# Nanobody substitutions against ribosomal protein uL24

The target is the bacterial large ribosomal subunit protein uL24.

Target sequence: MQKKLHIKIGDTVKAITGESKGQEGTVLGIDREKLRATVEGLNMIKKHVKPSANNPQGSIEELEGTIHISNLMLVANGEATRTGKRLDEKGKLTRYSKKSGEVIK

Starting nanobody, numbered sequentially along the chain: QVQLQESGGGLVQAGGSLRLSCAASGTTDSIFRMGWYRQAPGKERELVAGIYIVGITKYADSVKSRFTISRDNAKNTVYLQMNSLKPEDTAVYYCAAIPLRDDYTFYWGQGTQVTVSS

Folding the sequences together gives this model.
Amino acid sequence: MQKKLHIKIGDTVKAITGESKGQEGTVLGIDREKLRATVEGLNMIKKHVKPSANNPQGSIEELEGTIHISNLMLVANGEATRTGKRLDEKGKLTRYSKKSGEVIK
Amino acid sequence: QVQLQESGGGLVQAGGSLRLSCAASGTTDSIFRMGWYRQAPGKERELVAGIYIVGITKYADSVKSRFTISRDNAKNTVYLQMNSLKPEDTAVYYCAAIPLRDDYTFYWGQGTQVTVSS
Repeated sequence: MQKKLHIKIGDTVKAITGESKGQEGTVLGIDREKLRATVEGLNMIKKHVKPSANNPQGSIEELEGTIHISNLMLVANGEATRTGKRLDEKGKLTRYSKKSGEVIK
Repeated sequence: QVQLQESGGGLVQAGGSLRLSCAASGTTDSIFRMGWYRQAPGKERELVAGIYIVGITKYADSVKSRFTISRDNAKNTVYLQMNSLKPEDTAVYYCAAIPLRDDYTFYWGQGTQVTVSS
């Protein structure tokens, strides 16, 4: 029951479902327990920041909400613009952009 | 617990520059994002600039091209270089740190006053 993560913090990914479908962004953080990631500019939500000793006034902040990693497709990072990744039949993510240059790990 | 210490505020004439610093201490290895917010009297606190641990930055539209956020990972310190300051930039500037865990709990500094005179 090994959790395999096809994406890493810093990767470029594309949302394939939901309101952010078709949008791309950089992975900002990953919650490995819940298998969810935050991606720059995707799934923007308003977070209520309650008053505390460090913020007695409280606030409402816009932040990236999480997206389950199964709804994110790896995009070749920084070189080959592989328009798609290898088709994933059994949940397996292809870890290369193309033979033209890059192993994506 | 994360503690934040800001410095660098002050009084400056319009068109001038200031550089704010914010040093983080405590359990800093979990910080996901740091940034600067500002609050003028009677107004809500608003994001000015943020920087994620990956190095990605974001800016409020009103400060783009004039302000630059940067990070010194070795010192757990973020900086806000504020150029071409305007009276509208007058506010208390707060450093914030957001760890990845705990539903994005915010930690705030005490604030530093920036006053831009005409």

Every structure and every gain, loss or tie described here is a computational estimate, not a measurement.

## S30F + F32V

Both substitutions are in the binder's CDR1, where S30 has no lasting target contact and F32 rests against target L28. True or false: relative to the starting design, S30F + F32V would favor binding.

Prediction: True. V32 still touches L28, and F30 finds no regular partner. Binder R101 gains a salt bridge to target D31 while approaching the like-charged K34, and binder W108 leaves target N55. The smaller valine may let the loops settle differently, but neither substitution is tested alone. This variant becomes the baseline, the best design so far, on which the next is built.

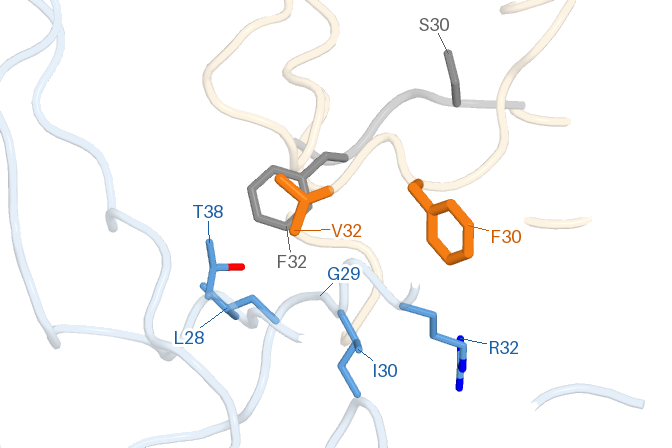
S30F + F32V near target L28, G29, I30 and T38, with old side chains gray, new ones orange and target residues blue. Throughout, dashed lines are the polar contacts of just the one model drawn; the discussion ignores those that don't recur across predictions.

## V32W + V54Y + L100Q + R101W

Binder V32 touches target L28, and V54 in CDR2 touches I9 and L28. In CDR3, L100 covers target G29, I30, D31 and T38, while R101 pairs with D31 and E33 near K34. How do these substitutions alter the interaction?

Prediction: It is greatly diminished, and no reliable pose emerges. Three large rings may crowd the surface, while leucine's nonpolar packing and arginine's charge are given up. The baseline stays.

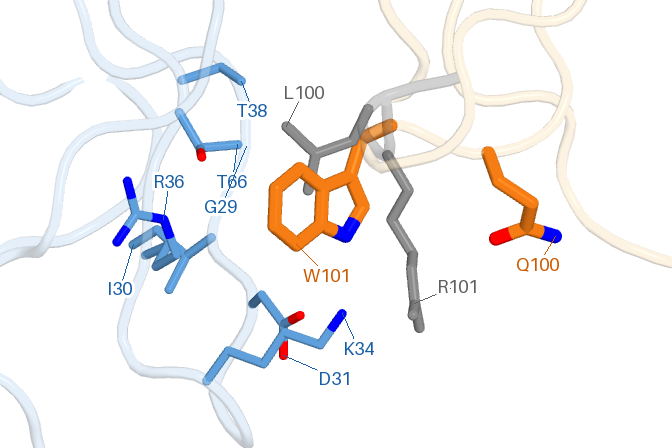
L100Q + R101W beside target G29, I30, D31, K34 and T38.

## V32Y + V54N

Both binder valines lie against target L28, and V54 also reaches I9. Is V32Y + V54N likely to hurt the interaction?

Prediction: Yes, badly, and the pair is not kept. The binder cannot be placed with confidence, so no contacts explain the result. It applies to this pair on this baseline and says little about either residue alone.

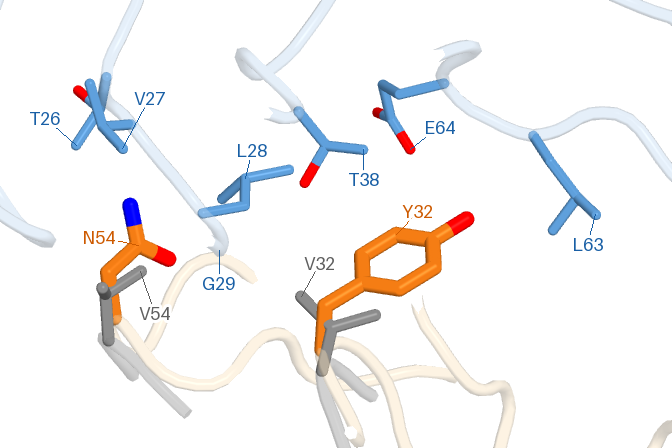
V32Y + V54N around target V27, L28, G29 and T38.

## V32T + F106R

Binder V32 contacts target L28, and F106 in CDR3 sits among target K47, V49, E61 and L63. Does V32T + F106R leave affinity intact?

Prediction: No, predicted affinity drops sharply, with no dependable pose. Arginine could in principle pair with E61, but it probably suits V49, L63 and the positive K47 poorly. Threonine's added polarity may also contribute. The baseline is unchanged.

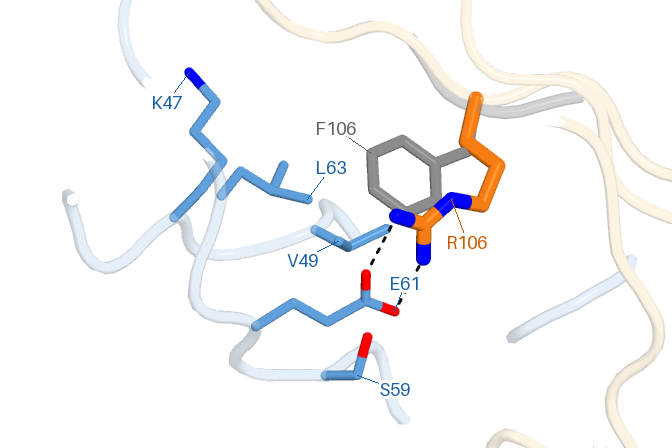
F106R among target K47, V49, E61 and L63.

## Y52V + I56S + I98L + L100V

In CDR2, Y52 touches target L28 and hydrogen-bonds to E64, while I56 meets T26 and E40. In CDR3, I98 touches target L63, and L100 covers G29 to D31 and T38. Is this variant positive, negative or null for affinity?

Prediction: Negative, most likely, so it is set aside. Its pose is uncertain. Three side chains shrink and the tyrosine hydroxyl disappears, which plausibly leaves too little contact.

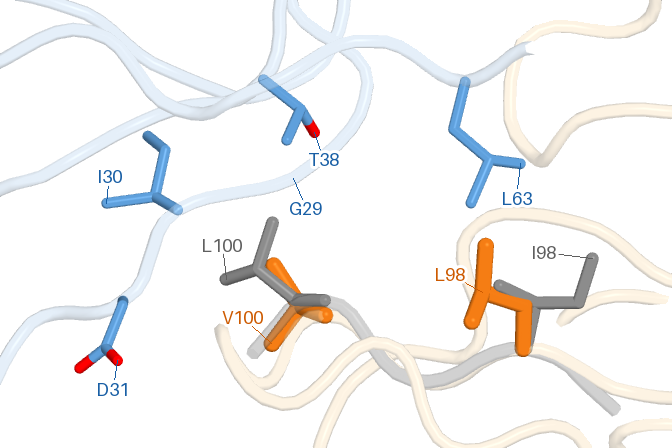
I98L + L100V near target G29, I30, D31, T38 and L63.

## R33F + I53V + V54S + F106W

Binder R33 in CDR1 grazes target L63. I53 in CDR2 touches target I9, V54 touches I9 and L28, and F106 occupies the patch around V49 and L63. Is this variant a gain, a loss or neutral for binding?

Prediction: A large loss, and the baseline holds. No convincing complex forms. Tryptophan may be too large for the phenylalanine's site, though the other three substitutions could equally be responsible.

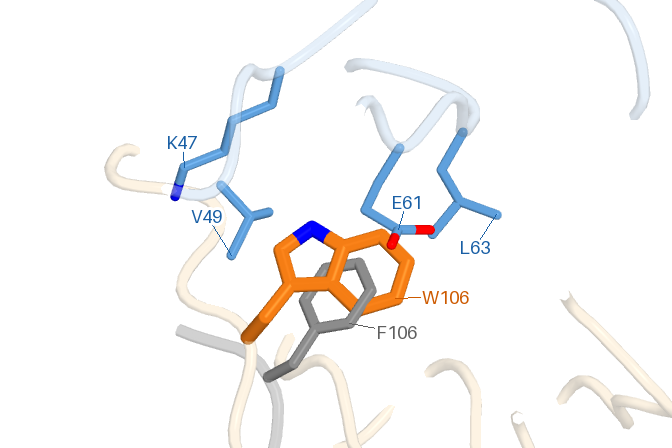
F106W beside target K47, V49, E61 and L63.

## F30K + F106Y

Binder F30 has no persistent partner, whereas F106 contacts target K47, V49, E61 and L63. True or false: relative to the baseline, F30K + F106Y would favor binding.

Prediction: False; it would strongly disfavor binding, and is dropped. The pose is unresolved. Even one added hydroxyl may be unwelcome at 106, but the new charge in CDR1 prevents a clean conclusion.

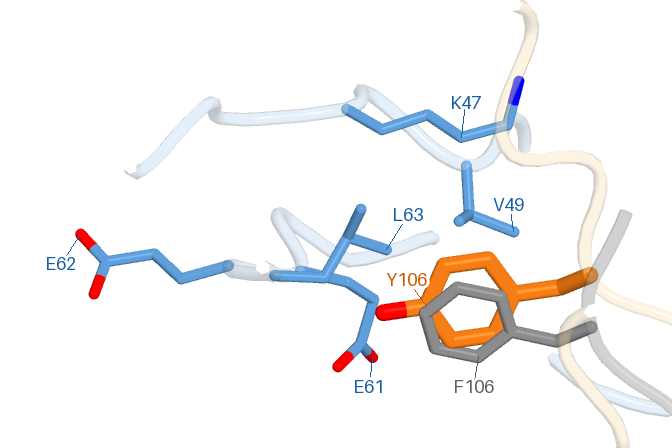
F106Y facing target K47, V49, E61 and L63.

## Y52R + V54G

Binder Y52 lies on target L28 and hydrogen-bonds to E64, and V54 touches I9 and L28. What do these two CDR2 substitutions do to the interaction?

Prediction: They diminish it greatly, leaving no trustworthy pose. Arginine might complement E64, but losing the ring probably costs packing, and glycine removes a side chain and may loosen the loop. Neither is kept.

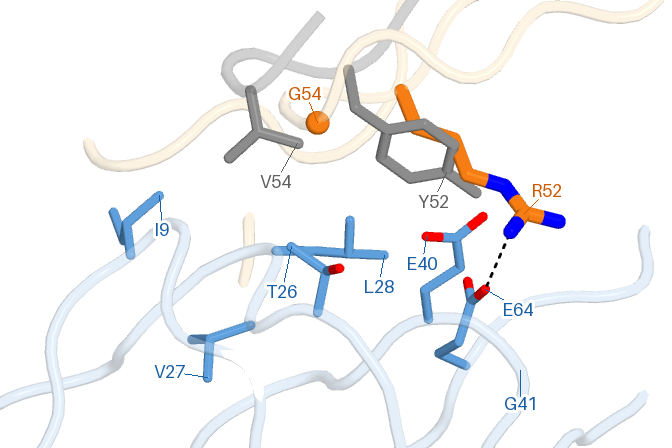
Y52R + V54G near target I9, L28, E40 and E64.

## V54I + F106L

Binder V54 rests on target I9 and L28, and F106 on K47, V49, E61 and L63. Both replacements are also hydrophobic. Are they likely to hurt the interaction?

Prediction: Yes, severely, so the baseline remains. The binder has no well-defined placement. Hydrophobicity alone seems insufficient: leucine lacks phenylalanine's broad, flat face, and isoleucine's extra carbon may also fit poorly.

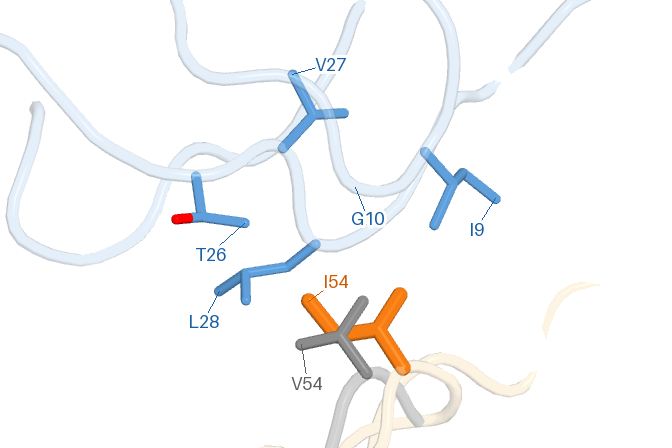
V54I next to target I9, V27 and L28.

## I98D + D102Q

In CDR3, I98 leans on target L63, while D102 only brushes K47 and T66. Does affinity survive I98D + D102Q?

Prediction: No, the expected affinity falls steeply, and no credible pose remains. A carboxylate beside leucine would be costly to shield from water, and glutamine gives up any charge attraction to K47. The variant is discarded.

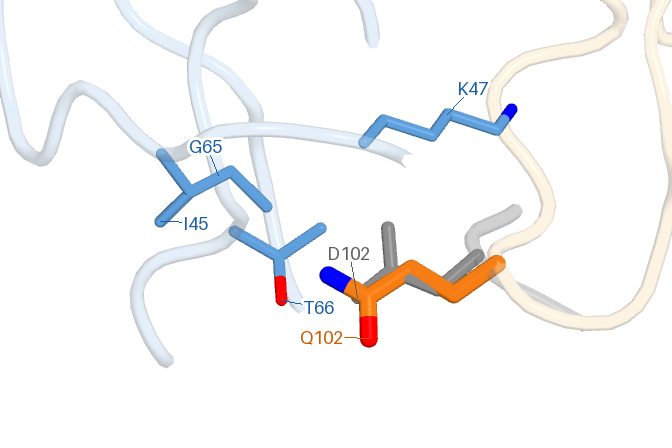
D102Q near target I45, K47 and T66.

## V32Y + I53E + V54N + P99I

Binder V32 touches target L28, I53 touches I9, and V54 touches both. P99 in CDR3 has no consistent contact. Does this combination rate as positive, negative or null for affinity?

Prediction: Positive, most likely, and it becomes the baseline. Y32 spreads across target L28, G29 and T38 and hydrogen-bonds to T38. Binder N54 stays on I9, E53 only skims it, and I99 has no regular partner.

Elsewhere, binder D103 gains a salt bridge to target K47, and W108 touches target N55 and makes a backbone hydrogen bond to target N54. Binder Y52 loses its bond to E64, I56 leaves E40, and Y94 leaves target N54.

V32Y + V54N fared badly as a pair, so I53E, P99I or both make the difference. Perhaps removing proline lets CDR3 reshape.

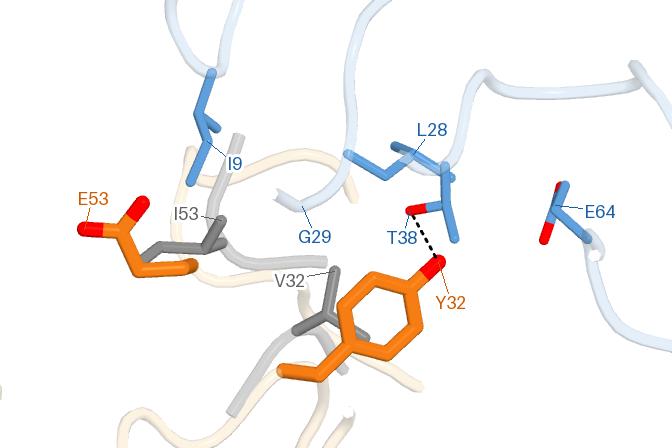
V32Y + I53E near target I9, L28, G29 and T38.

## L100R + F106I

In this baseline, binder L100 touches target T66, and F106 touches V49, E61 and L63. Would you label L100R + F106I a gain, a loss or neutral?

Prediction: A large loss, with no secure pose, so it is not adopted. Branched isoleucine may cover the V49 and L63 patch less well than a ring, and arginine puts a charge in place of a nonpolar contact.

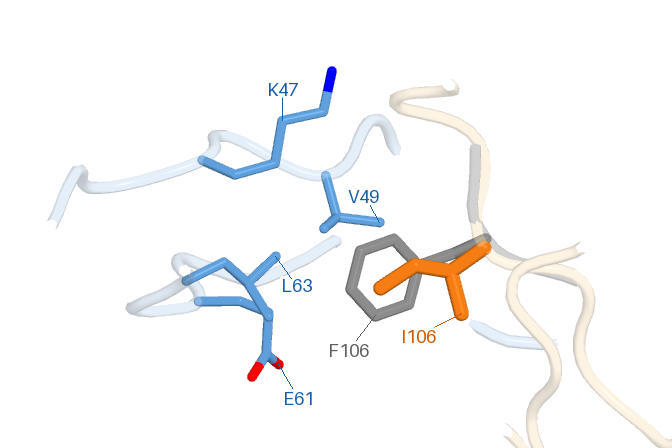
F106I, laid onto the earlier design's pose, beside target K47, V49, E61 and L63.

## R33P + N54L

Binder R33 makes only glancing contact with target L63, and binder N54 lies against target I9. True or false: relative to the baseline, R33P + N54L would favor binding.

Prediction: False; it would disfavor binding, and the baseline stands. L54 still touches I9, and P33 has no stable contact. Binder E53 gains packing on I9 and K58 a salt bridge to E64, but Y32 loses L28, G29 and its hydrogen bond to T38. Proline may distort CDR1 and pull the neighboring tyrosine away.

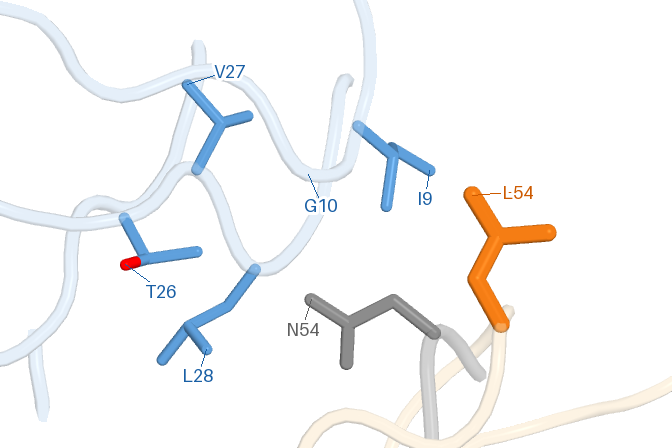
N54L beside target I9, V27 and L28.

## F30N + R101E

Binder F30 has no steady partner, and R101 now makes only marginal contact with target D31. How does F30N + R101E change the interaction?

Prediction: It is enhanced, and both substitutions are carried forward. N30 also lacks a regular contact, while binder L100 gains packing on target I30. E101 sits near D31, a like charge that would normally repel it, so the contacts explain the gain poorly.

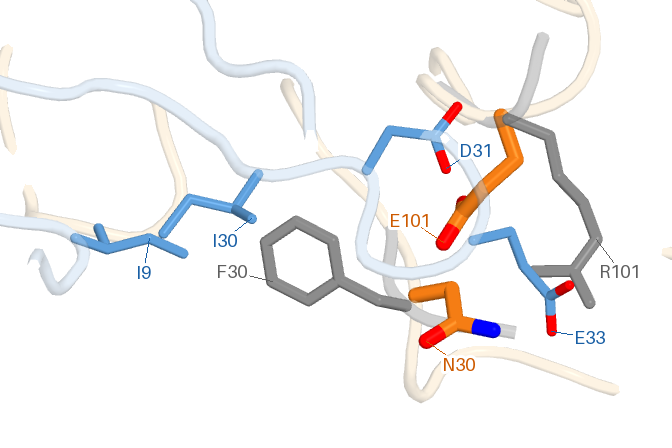
F30N + R101E near target I30, D31 and E33.

## R33Y + L100K

Binder R33 grazes target L63, and L100 covers G29, I30, D31 and T38. Is R33Y + L100K likely to hurt the interaction?

Prediction: Yes, considerably, and it is not retained. No pose is well supported. Lysine might reach D31, but probably replaces leucine's compact packing poorly. The tyrosine could also be responsible.

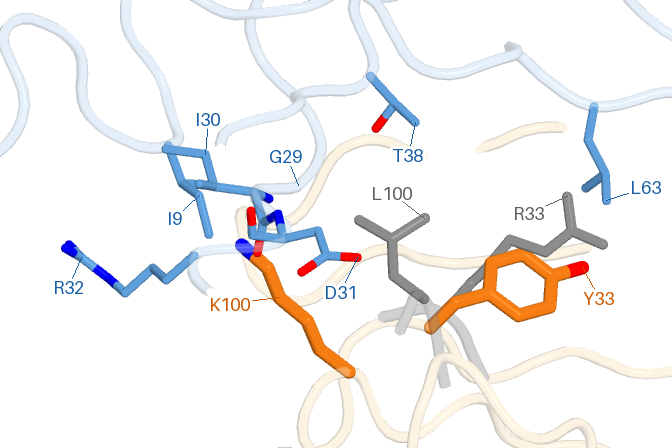
R33Y + L100K, laid onto the earlier design's pose, near target G29, I30, D31, T38 and L63.

## N30F + I56S

Binder N30 has no lasting contact, and I56 rests on target T26 and L28. Does N30F + I56S leave affinity intact?

Prediction: Yes, predicted affinity is about the same, so the baseline stays. F30 now covers target G29, I30, D31 and T38, while S56 hardly reaches L28. Packing gained in one loop may offset packing lost in the other.

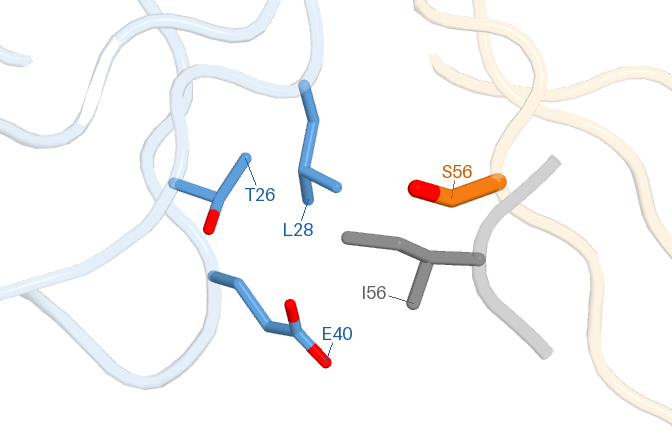
I56S beside target T26, L28 and E40.

## The resulting design

The best design overall is the F30N + R101E variant, which differs from the start by S30N + F32Y + I53E + V54N + P99I + R101E. It is predicted to bind far better than the starting nanobody, with moderate confidence in the modelled interface.

Final sequence: QVQLQESGGGLVQAGGSLRLSCAASGTTDNIYRMGWYRQAPGKERELVAGIYENGITKYADSVKSRFTISRDNAKNTVYLQMNSLKPEDTAVYYCAAIILEDDYTFYWGQGTQVTVSS

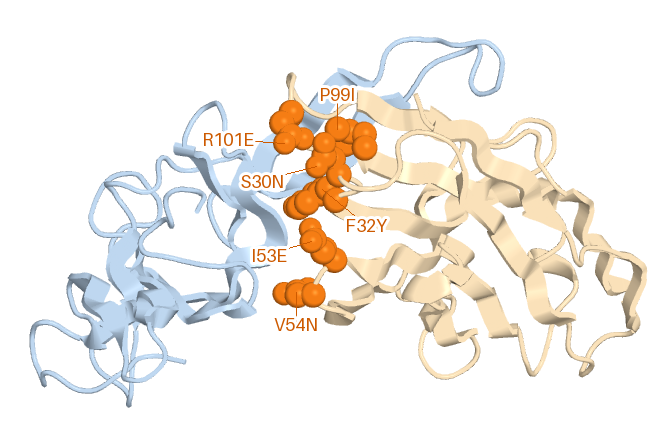
The final complex, with the target pale blue, the binder pale orange and side chains that differ from the start as orange spheres.

## What the predictions favor against uL24

Around target L28, the predictions favor broad packing with polar anchors. Binder Y32 and Y52 both touch L28, hydrogen-bonding to T38 and E64 respectively, and I56 covers T26 and L28. Binder N54 touches I9 and bonds to the backbone of V27, although Y32 and N54 are favored only alongside E53 and I99. Leucine suits position 100, against target G29 to D31 and T38.

On target V49, E61 and L63, they favor phenylalanine at binder position 106. Nearby, binder D103 forms a salt bridge with target K47, and Y104 packs against K47 and L63. The framework contributes too: Y37 hydrogen-bonds to target E61, and R45, W108 and G109 engage the target's N54 and N55 loop.

The predictions argue against replacing F106, L100 or Y52, since every variant that does so fares worse, and against aspartate at 98 or proline at 33. Each variant combines several substitutions, so these cautions are inferences, and a residue's value can change with its neighbors.